The starting design is a 70-residue minibinder whose two helices lie against an antitoxin Xre/MbcA/ParS-like toxin-binding domain-containing protein from Pseudoalteromonas.

Target: MSNSTFQLDFLYIVTNGKLSKYSSPLEEINYVEKGVNTEVLEAISKLLKWELGLVANIIGVKKSSLLRKSTKLLNKKVSENAIEITKLSEFGLNYFGNIDNWNHWLNTPNLNFEGQPPLRVIDKIRGRELIRGVIHRLKYGYTA

Starting design: MTVDEFLEMFRRLAEQFEREFRQLEREKERAGDSEEADEEFERKLRRLERIFERRDRRIARELYRVLLSN

Predicted structure:
């Protein structure tokens, strides 16, 4: 499979077209302020093959909130986290080739993460920055 | 259809776009450097992009339905 400029648009998929990789920062901000619905988290769970409890823990909601009604709007912080996890996972998929490889890497202890799996830090902004940086170095041949 | 099969459909669509884009580039090269050739290339490229965007969006909406259908 060639490494073309065309890339999957996980945001478009999980938000049912309400956001995309072409959305402006202001469009994203407006969406976050309205709140992402809980169906987006279910879609993320199914797309990434993550248990719903794991998704809940990473984005900062109680799992019980996700079990009630699928159309409830989430608060701004949780909504922002859902968007950022989606973007990061698309970035990771593009490098690792498929969902299973992305998940395997996330769960494998890694020296760049002090011997912990990268998944351990994915719920933090700085952790996501580190994940992106490590993948970027892998992609362009940097050694850290 | 599985999630992995949908992801493969997106990859195939991207590959087809790339092939058609290269065909447009070859047509532009043969047409040379003129304002008319540039305008024709841009028109065809925009049409190509809209066609593939529509196909991509259709596949994405179907995948969303599958993700939520259990």
């Amino acid at each position: 499979m060639s490494n073309s400029t065309f890339q999957l648009d996980f945001l478009y998929i999980v938000t049912n077209g309400k956001l995309s990789k072409y959305s402006s920062p202001l469009e994203e901000i407006n969406y976050v302020e309205k709140g992402v619905n809980t169906e987006v988290l279910e879609a993320i769970s199914k797309l990434l093959k993550w248990e719903l409890g794991l998704v809940a823990n990473i984005i900062g909601v109680k799992k019980s909130s996700l079990l009630r009604k699928s159309t409830k709007l989430l608060n701004k912080k949780v909504s922002e986290n859902a968007i950022e996890i989606t973007k990061l996972s698309e970035f990771g998929l593009n490098y690792f080739g498929n969902i299973d490889n992305w998940n395997h890497w996330l769960n494998t202890p890694n020296l760049n993460f002090e011997g912990q799996p990268p998944l351990r830090v994915i719920d933090k902004i700085r952790g996501r920055e580190l994940i992106r940086g490590v993948i970027h170095r892998l992609k362009y041949g940097y050694t850290a | 259809m599985t999630v992995d099969e949908f992801l493969e459909m997106f990859r195939r669509l991207a590959e087809q776009f790339e092939r058609e884009f290269r065909q447009l580039e070859r047509e532009k090269e043969r047409a040379g450097d003129s304002e008319e050739a540039d305008e024709e290339f841009e028109r065809k490229l925009r049409r190509l992009e809209r066609i593939f965007e529509r196909r991509d969006r259709r596949i994405a909406r179907e995948l969303y339905r599958v993700l939520l259908s259990n």

On the binder's first helix, L7 and F10 cover target L8, I13 and I99, while D4 forms a salt bridge with target K49. The second helix runs past target Y12 to A43, K46 and L47. All structures and outcomes here are computed, not measured. Each trial mutates the best design so far and is compared with it; only improvements are carried forward.

Near the end of the second helix, binder L68 rests against target E39, E42 and A43. What does L68I do? It outperforms the starting design in silico and is kept. Isoleucine only grazes those residues, while binder F21 gains contact with target N3. These shifts do not clearly explain the gain.

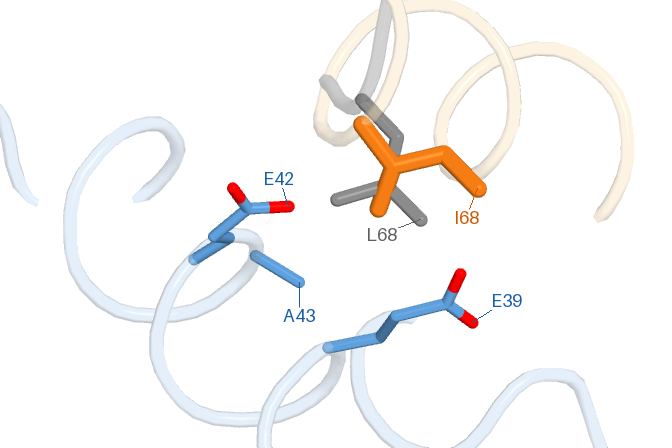
L68I beside target E39, E42 and A43, with the old side chain gray, the new one orange and target residues blue. In every panel, a dashed line is a polar contact in that particular model; a bond that most other predictions lack is treated as absent in the text.

Binder L7 touches target L8 and I99, while F41, on the second helix, has no steady contact. How does L7F/F41Y fare? The calculation finds little difference. Binder F7 also reaches target F10 and L47, and Y41 stays off the interface. Binder V3 loses target L47 and E49 loses target F6, possibly offsetting the added contact.

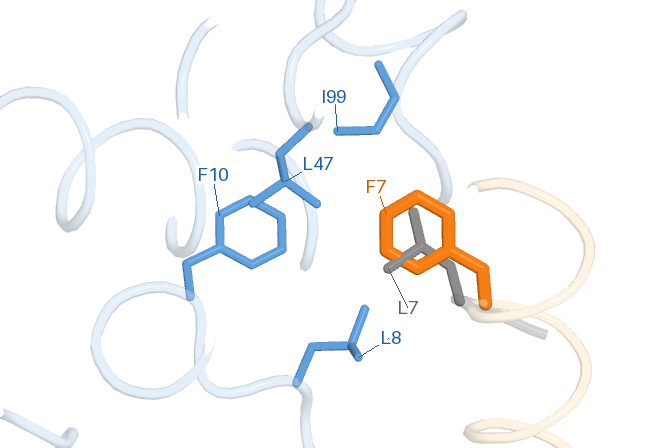
L7F with target L8, F10, L47 and I99.

Binder I68 lightly brushes target E39, E42 and A43. What follows from I68N? The variant is strongly disfavored by the calculation and cannot be placed reliably on the target. Asparagine is polar and a poor helix former, so even this light contact may depend on a nonpolar side chain or an intact helix end.

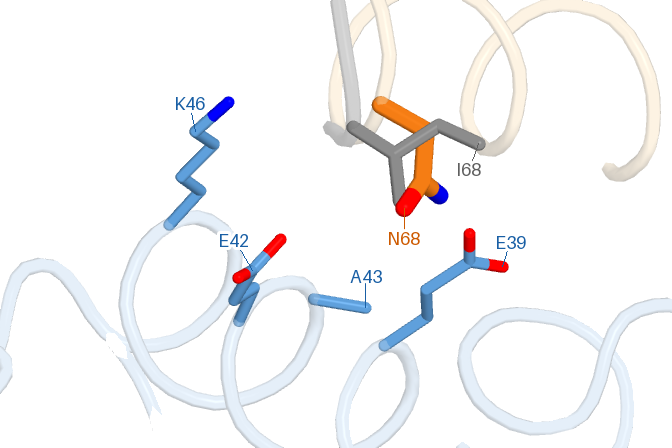
I68N with target E39, E42, A43 and K46.

What about L7F alone, replacing the leucine against target L8 and I99? Predicted binding is essentially unchanged. The ring again adds target F10 and L47, while binder V3, F21 and E49 lose contacts. The hydrophobic patch seems to accept a larger residue without rewarding it.

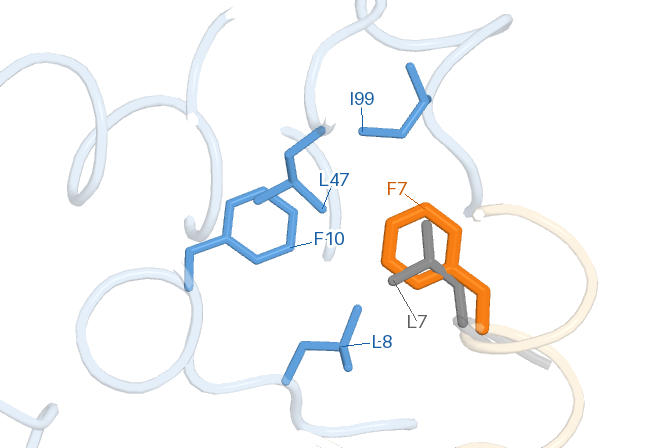
L7F among target L8, F10, L47 and I99.

On the second helix, binder E53 touches target F6, and L67 lies against target A43, K46 and L47. How does E53I/L67S compare? It is predicted to bind far more weakly. Binder I53 retains target F6, but S67 no longer reaches target L47, and binder L7 and F21 lose contacts too. Small, polar serine may leave hydrophobic surface uncovered, though this pair cannot assign the blame.

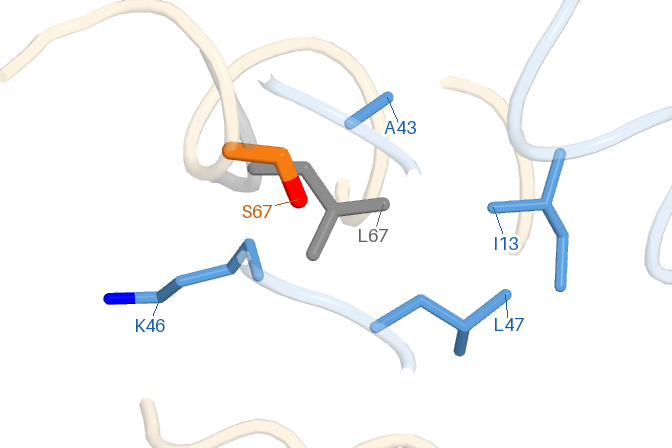
L67S with target I13, A43, K46 and L47.

Binder Y64 contacts target V14, N16 and A43 and hydrogen-bonds to target E39, while L67 meets target A43, K46 and L47. What does Y64F/L67M bring? The two designs come out about level in silico. Binder F64 keeps the packing without the hydrogen bond, and M67 keeps leucine's partners, adding a backbone hydrogen bond to target K46. Both replacements preserve hydrophobic bulk, which may be what matters.

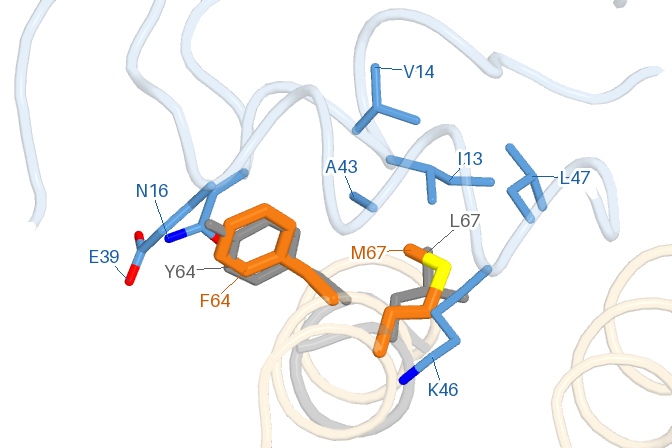
Y64F/L67M with target I13, V14, N16, E39, A43, K46 and L47.

Binder E53 lies against target F6, so what happens with E53I by itself? The calculation has no real preference. Isoleucine touches target T5 as well as F6, while binder L7 loses target I99. This points to L67S as the likely cause of the earlier pair's large drop.

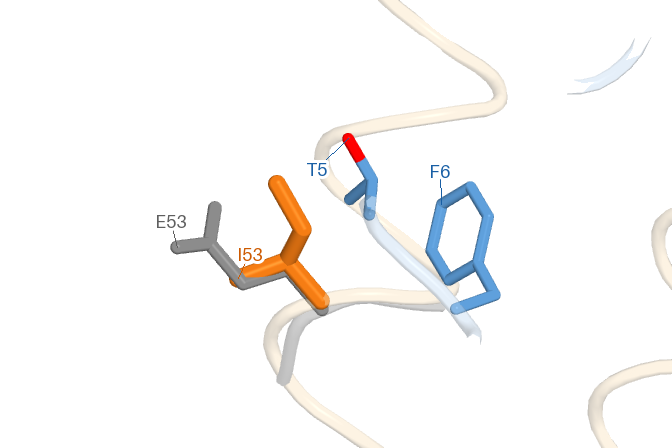
E53I beside target T5 and F6.

Binder L7 meets target L8 and I99, and F52, on the second helix, meets target F6. How does L7N/F52G perform? It underperforms badly in silico, with no dependable binding arrangement. Asparagine puts a polar group on a hydrophobic patch, while glycine removes a ring and can loosen a helix. Either or both could be responsible.

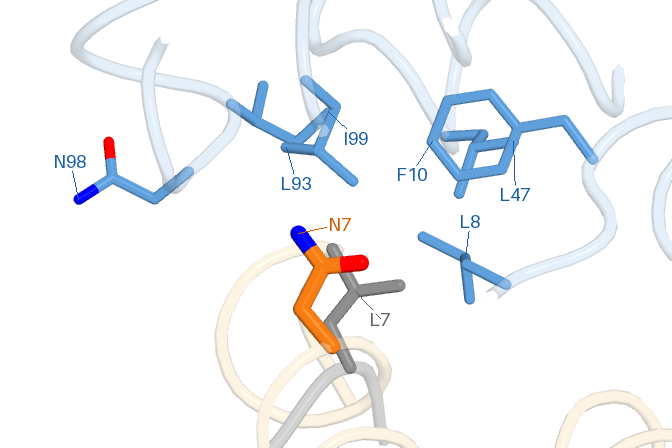
L7N, laid onto the earlier design's pose, with target L8, F10, L47, L93, N98 and I99.

Binder F21, on the first helix, touches target N3, and R57, on the second, lies against target Y12. What comes of F21K/R57H? The pair is predicted to bind more tightly and joins L68I in the best design so far. Binder K21 makes no steady contact, while H57 both touches target Y12 and hydrogen-bonds to it. That bond may help, as may replacing a greasy residue with a solvent-friendly one, but neither mutation is tested alone.

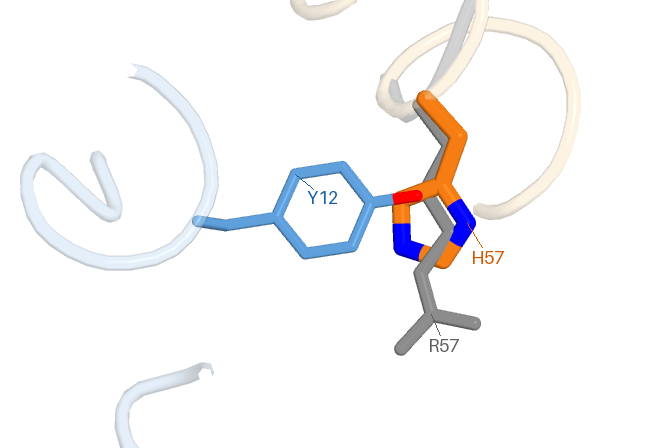
R57H beside target Y12.

Binder V3 touches target L47 near the start of the first helix, and A60, on the second, sits against target Y12. What is the effect of V3P/A60F? The calculation strongly disfavors it. Binder P3 only skims target K46 and L47. Binder F60 spreads across target Y12, I13 and N16, while H57 loses target Y12 and binder F10 loses target I13. The ring may crowd its neighbors, although proline could also contribute.

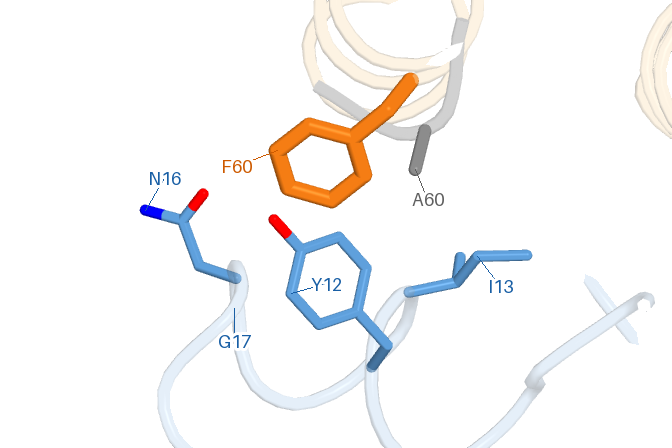
A60F with target Y12, I13, N16 and G17.

Binder F52 rests against target F6. How does F52L do? It is predicted to bind more weakly. Leucine makes no steady target contact, suggesting that this spot needs the reach or flat face of an aromatic ring.

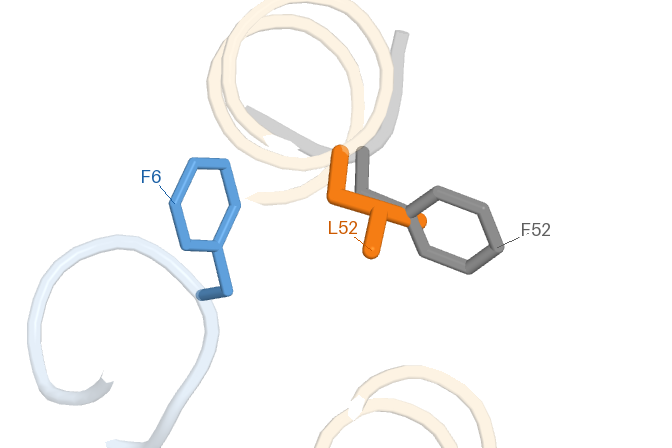
F52L beside target F6.

Binder Y64 still meets target V14, N16, A43 and E39, and L67 meets target A43, K46 and L47. How does Y64F/L67M fare now that K21 and H57 are present? It again roughly ties in silico. The packing survives without tyrosine's hydrogen bond. Binder M67 gains a backbone hydrogen bond to target K46 as S69 loses one, which looks like an even trade.

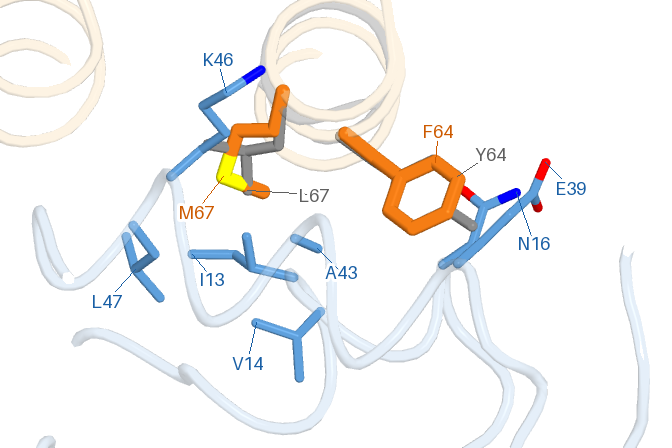
Y64F/L67M among target I13, V14, N16, E39, A43, K46 and L47.

What if Y64K replaces the tyrosine that covers target V14, N16 and A43 and bonds to E39? Predicted binding is far weaker, and the model finds no trustworthy placement. Lysine could in principle pair with target E39, but a flexible, charged chain probably cannot replace the ring's broad nonpolar surface.

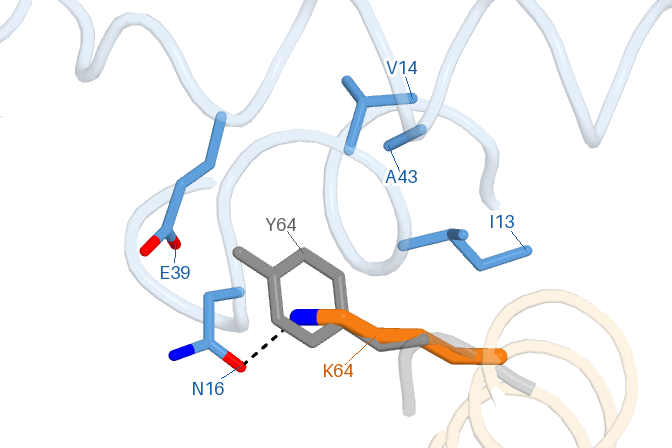
Y64K with target I13, V14, N16, E39 and A43.

And what does Y64F alone do to that tyrosine, with its packing and its hydrogen bond to target E39? The calculation treats it as about equivalent. Phenylalanine loses the bond but still covers target V14, N16 and A43, so the ring appears to matter more than the hydroxyl.

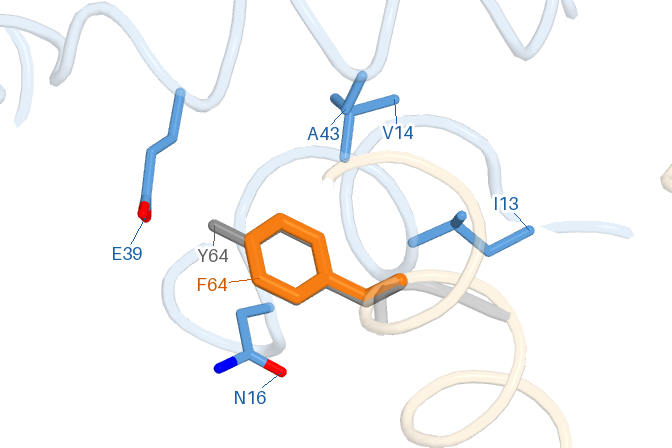
Y64F with target I13, V14, N16, E39 and A43.

Binder E49, on the second helix, only grazes target S4 and F6. What does E49V do? It makes little difference in silico. Valine just brushes target F6, and the position is probably too peripheral for its charge to count.

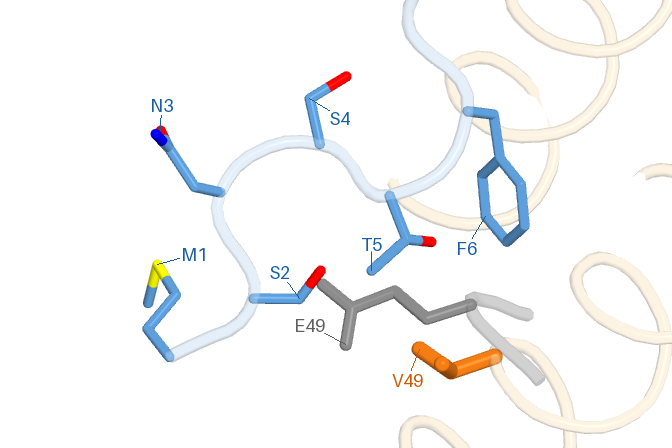
E49V near target M1, S2, N3, S4, T5 and F6.

Binder L7 contacts target L8 and I99, whereas K28, on the first helix, has no steady partner. How does L7F/K28A compare? It underperforms in silico. Binder F7 again adds target F10 and L47 as V3 loses target L47, and A28 stays off the interface. L7F was neutral before K21 and H57 arrived, so either K28A or the changed background may be responsible; the contacts do not say which.

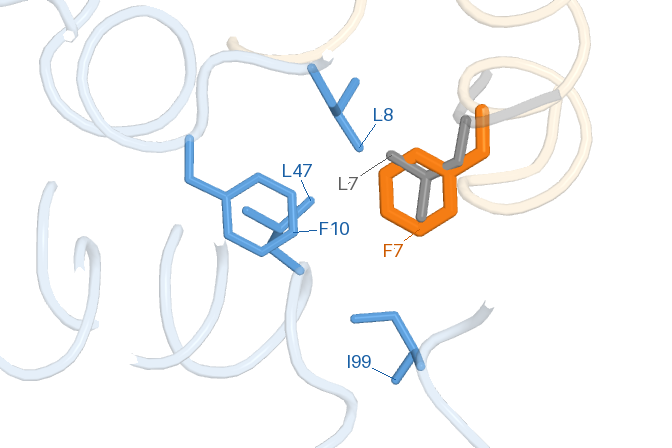
L7F against target L8, F10, L47 and I99.

Binder A60 sits against target Y12. What results from A60I? It is heavily disfavored by the calculation. Isoleucine adds target I13, but binder Y64 loses target V14. As with phenylalanine here, extra bulk seems to disturb neighboring contacts, suggesting room for only a small residue.

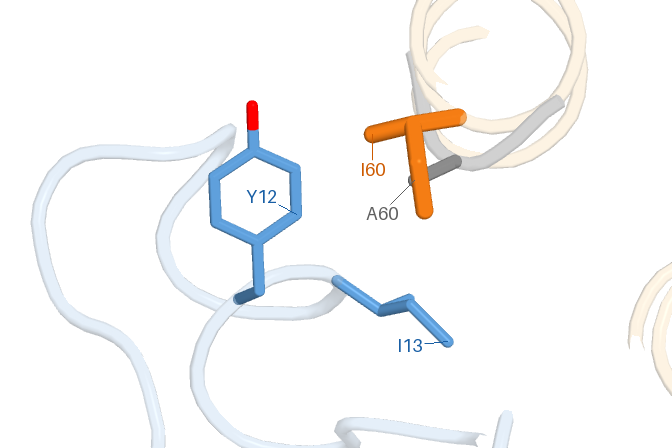
A60I beside target Y12 and I13.

Binder S34, in the connecting loop, has no steady contact, while L67 meets target A43, K46 and L47. What does S34T/L67M yield? Predicted binding stays about the same. Binder T34 remains off the interface, and M67 keeps leucine's partners while taking over from S69 the backbone hydrogen bond to target K46. Methionine again seems an adequate substitute.

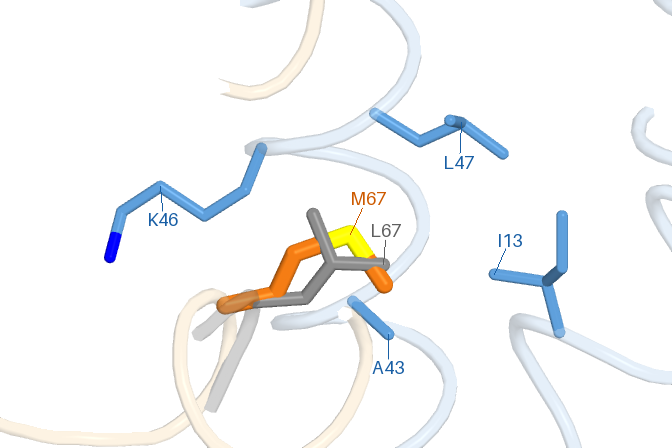
L67M with target I13, A43, K46 and L47.

The best design overall is F21K/R57H/L68I, which outperforms the start in silico and has a confidently modelled interface.

Final design: MTVDEFLEMFRRLAEQFEREKRQLEREKERAGDSEEADEEFERKLRRLERIFERRDHRIARELYRVLISN

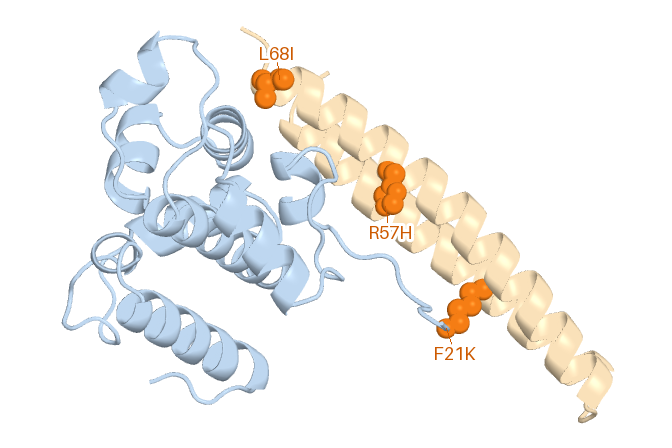
The final complex, with the target pale blue, the binder pale orange and side chains that differ from the start as orange spheres.

For this target, the predictions favor hydrophobic coverage from both helices. Binder position 7 takes leucine against target L8 and I99, with no gain from phenylalanine. Position 52 prefers phenylalanine to leucine against target F6, and position 60 should stay small beside target Y12. Position 64 wants an aromatic ring over target V14, N16 and A43. Position 67 takes leucine or methionine against target A43, K46 and L47, and position 68 does best with isoleucine among the residues tried. Histidine at 57, bonded to target Y12, is favored together with lysine at 21, while positions 49 and 53 tolerate hydrophobic replacements without benefit. The calculations argue against bulk at 60, lysine at 64, asparagine at 68 and probably serine at 67, and against pairing asparagine at 7 with glycine at 52.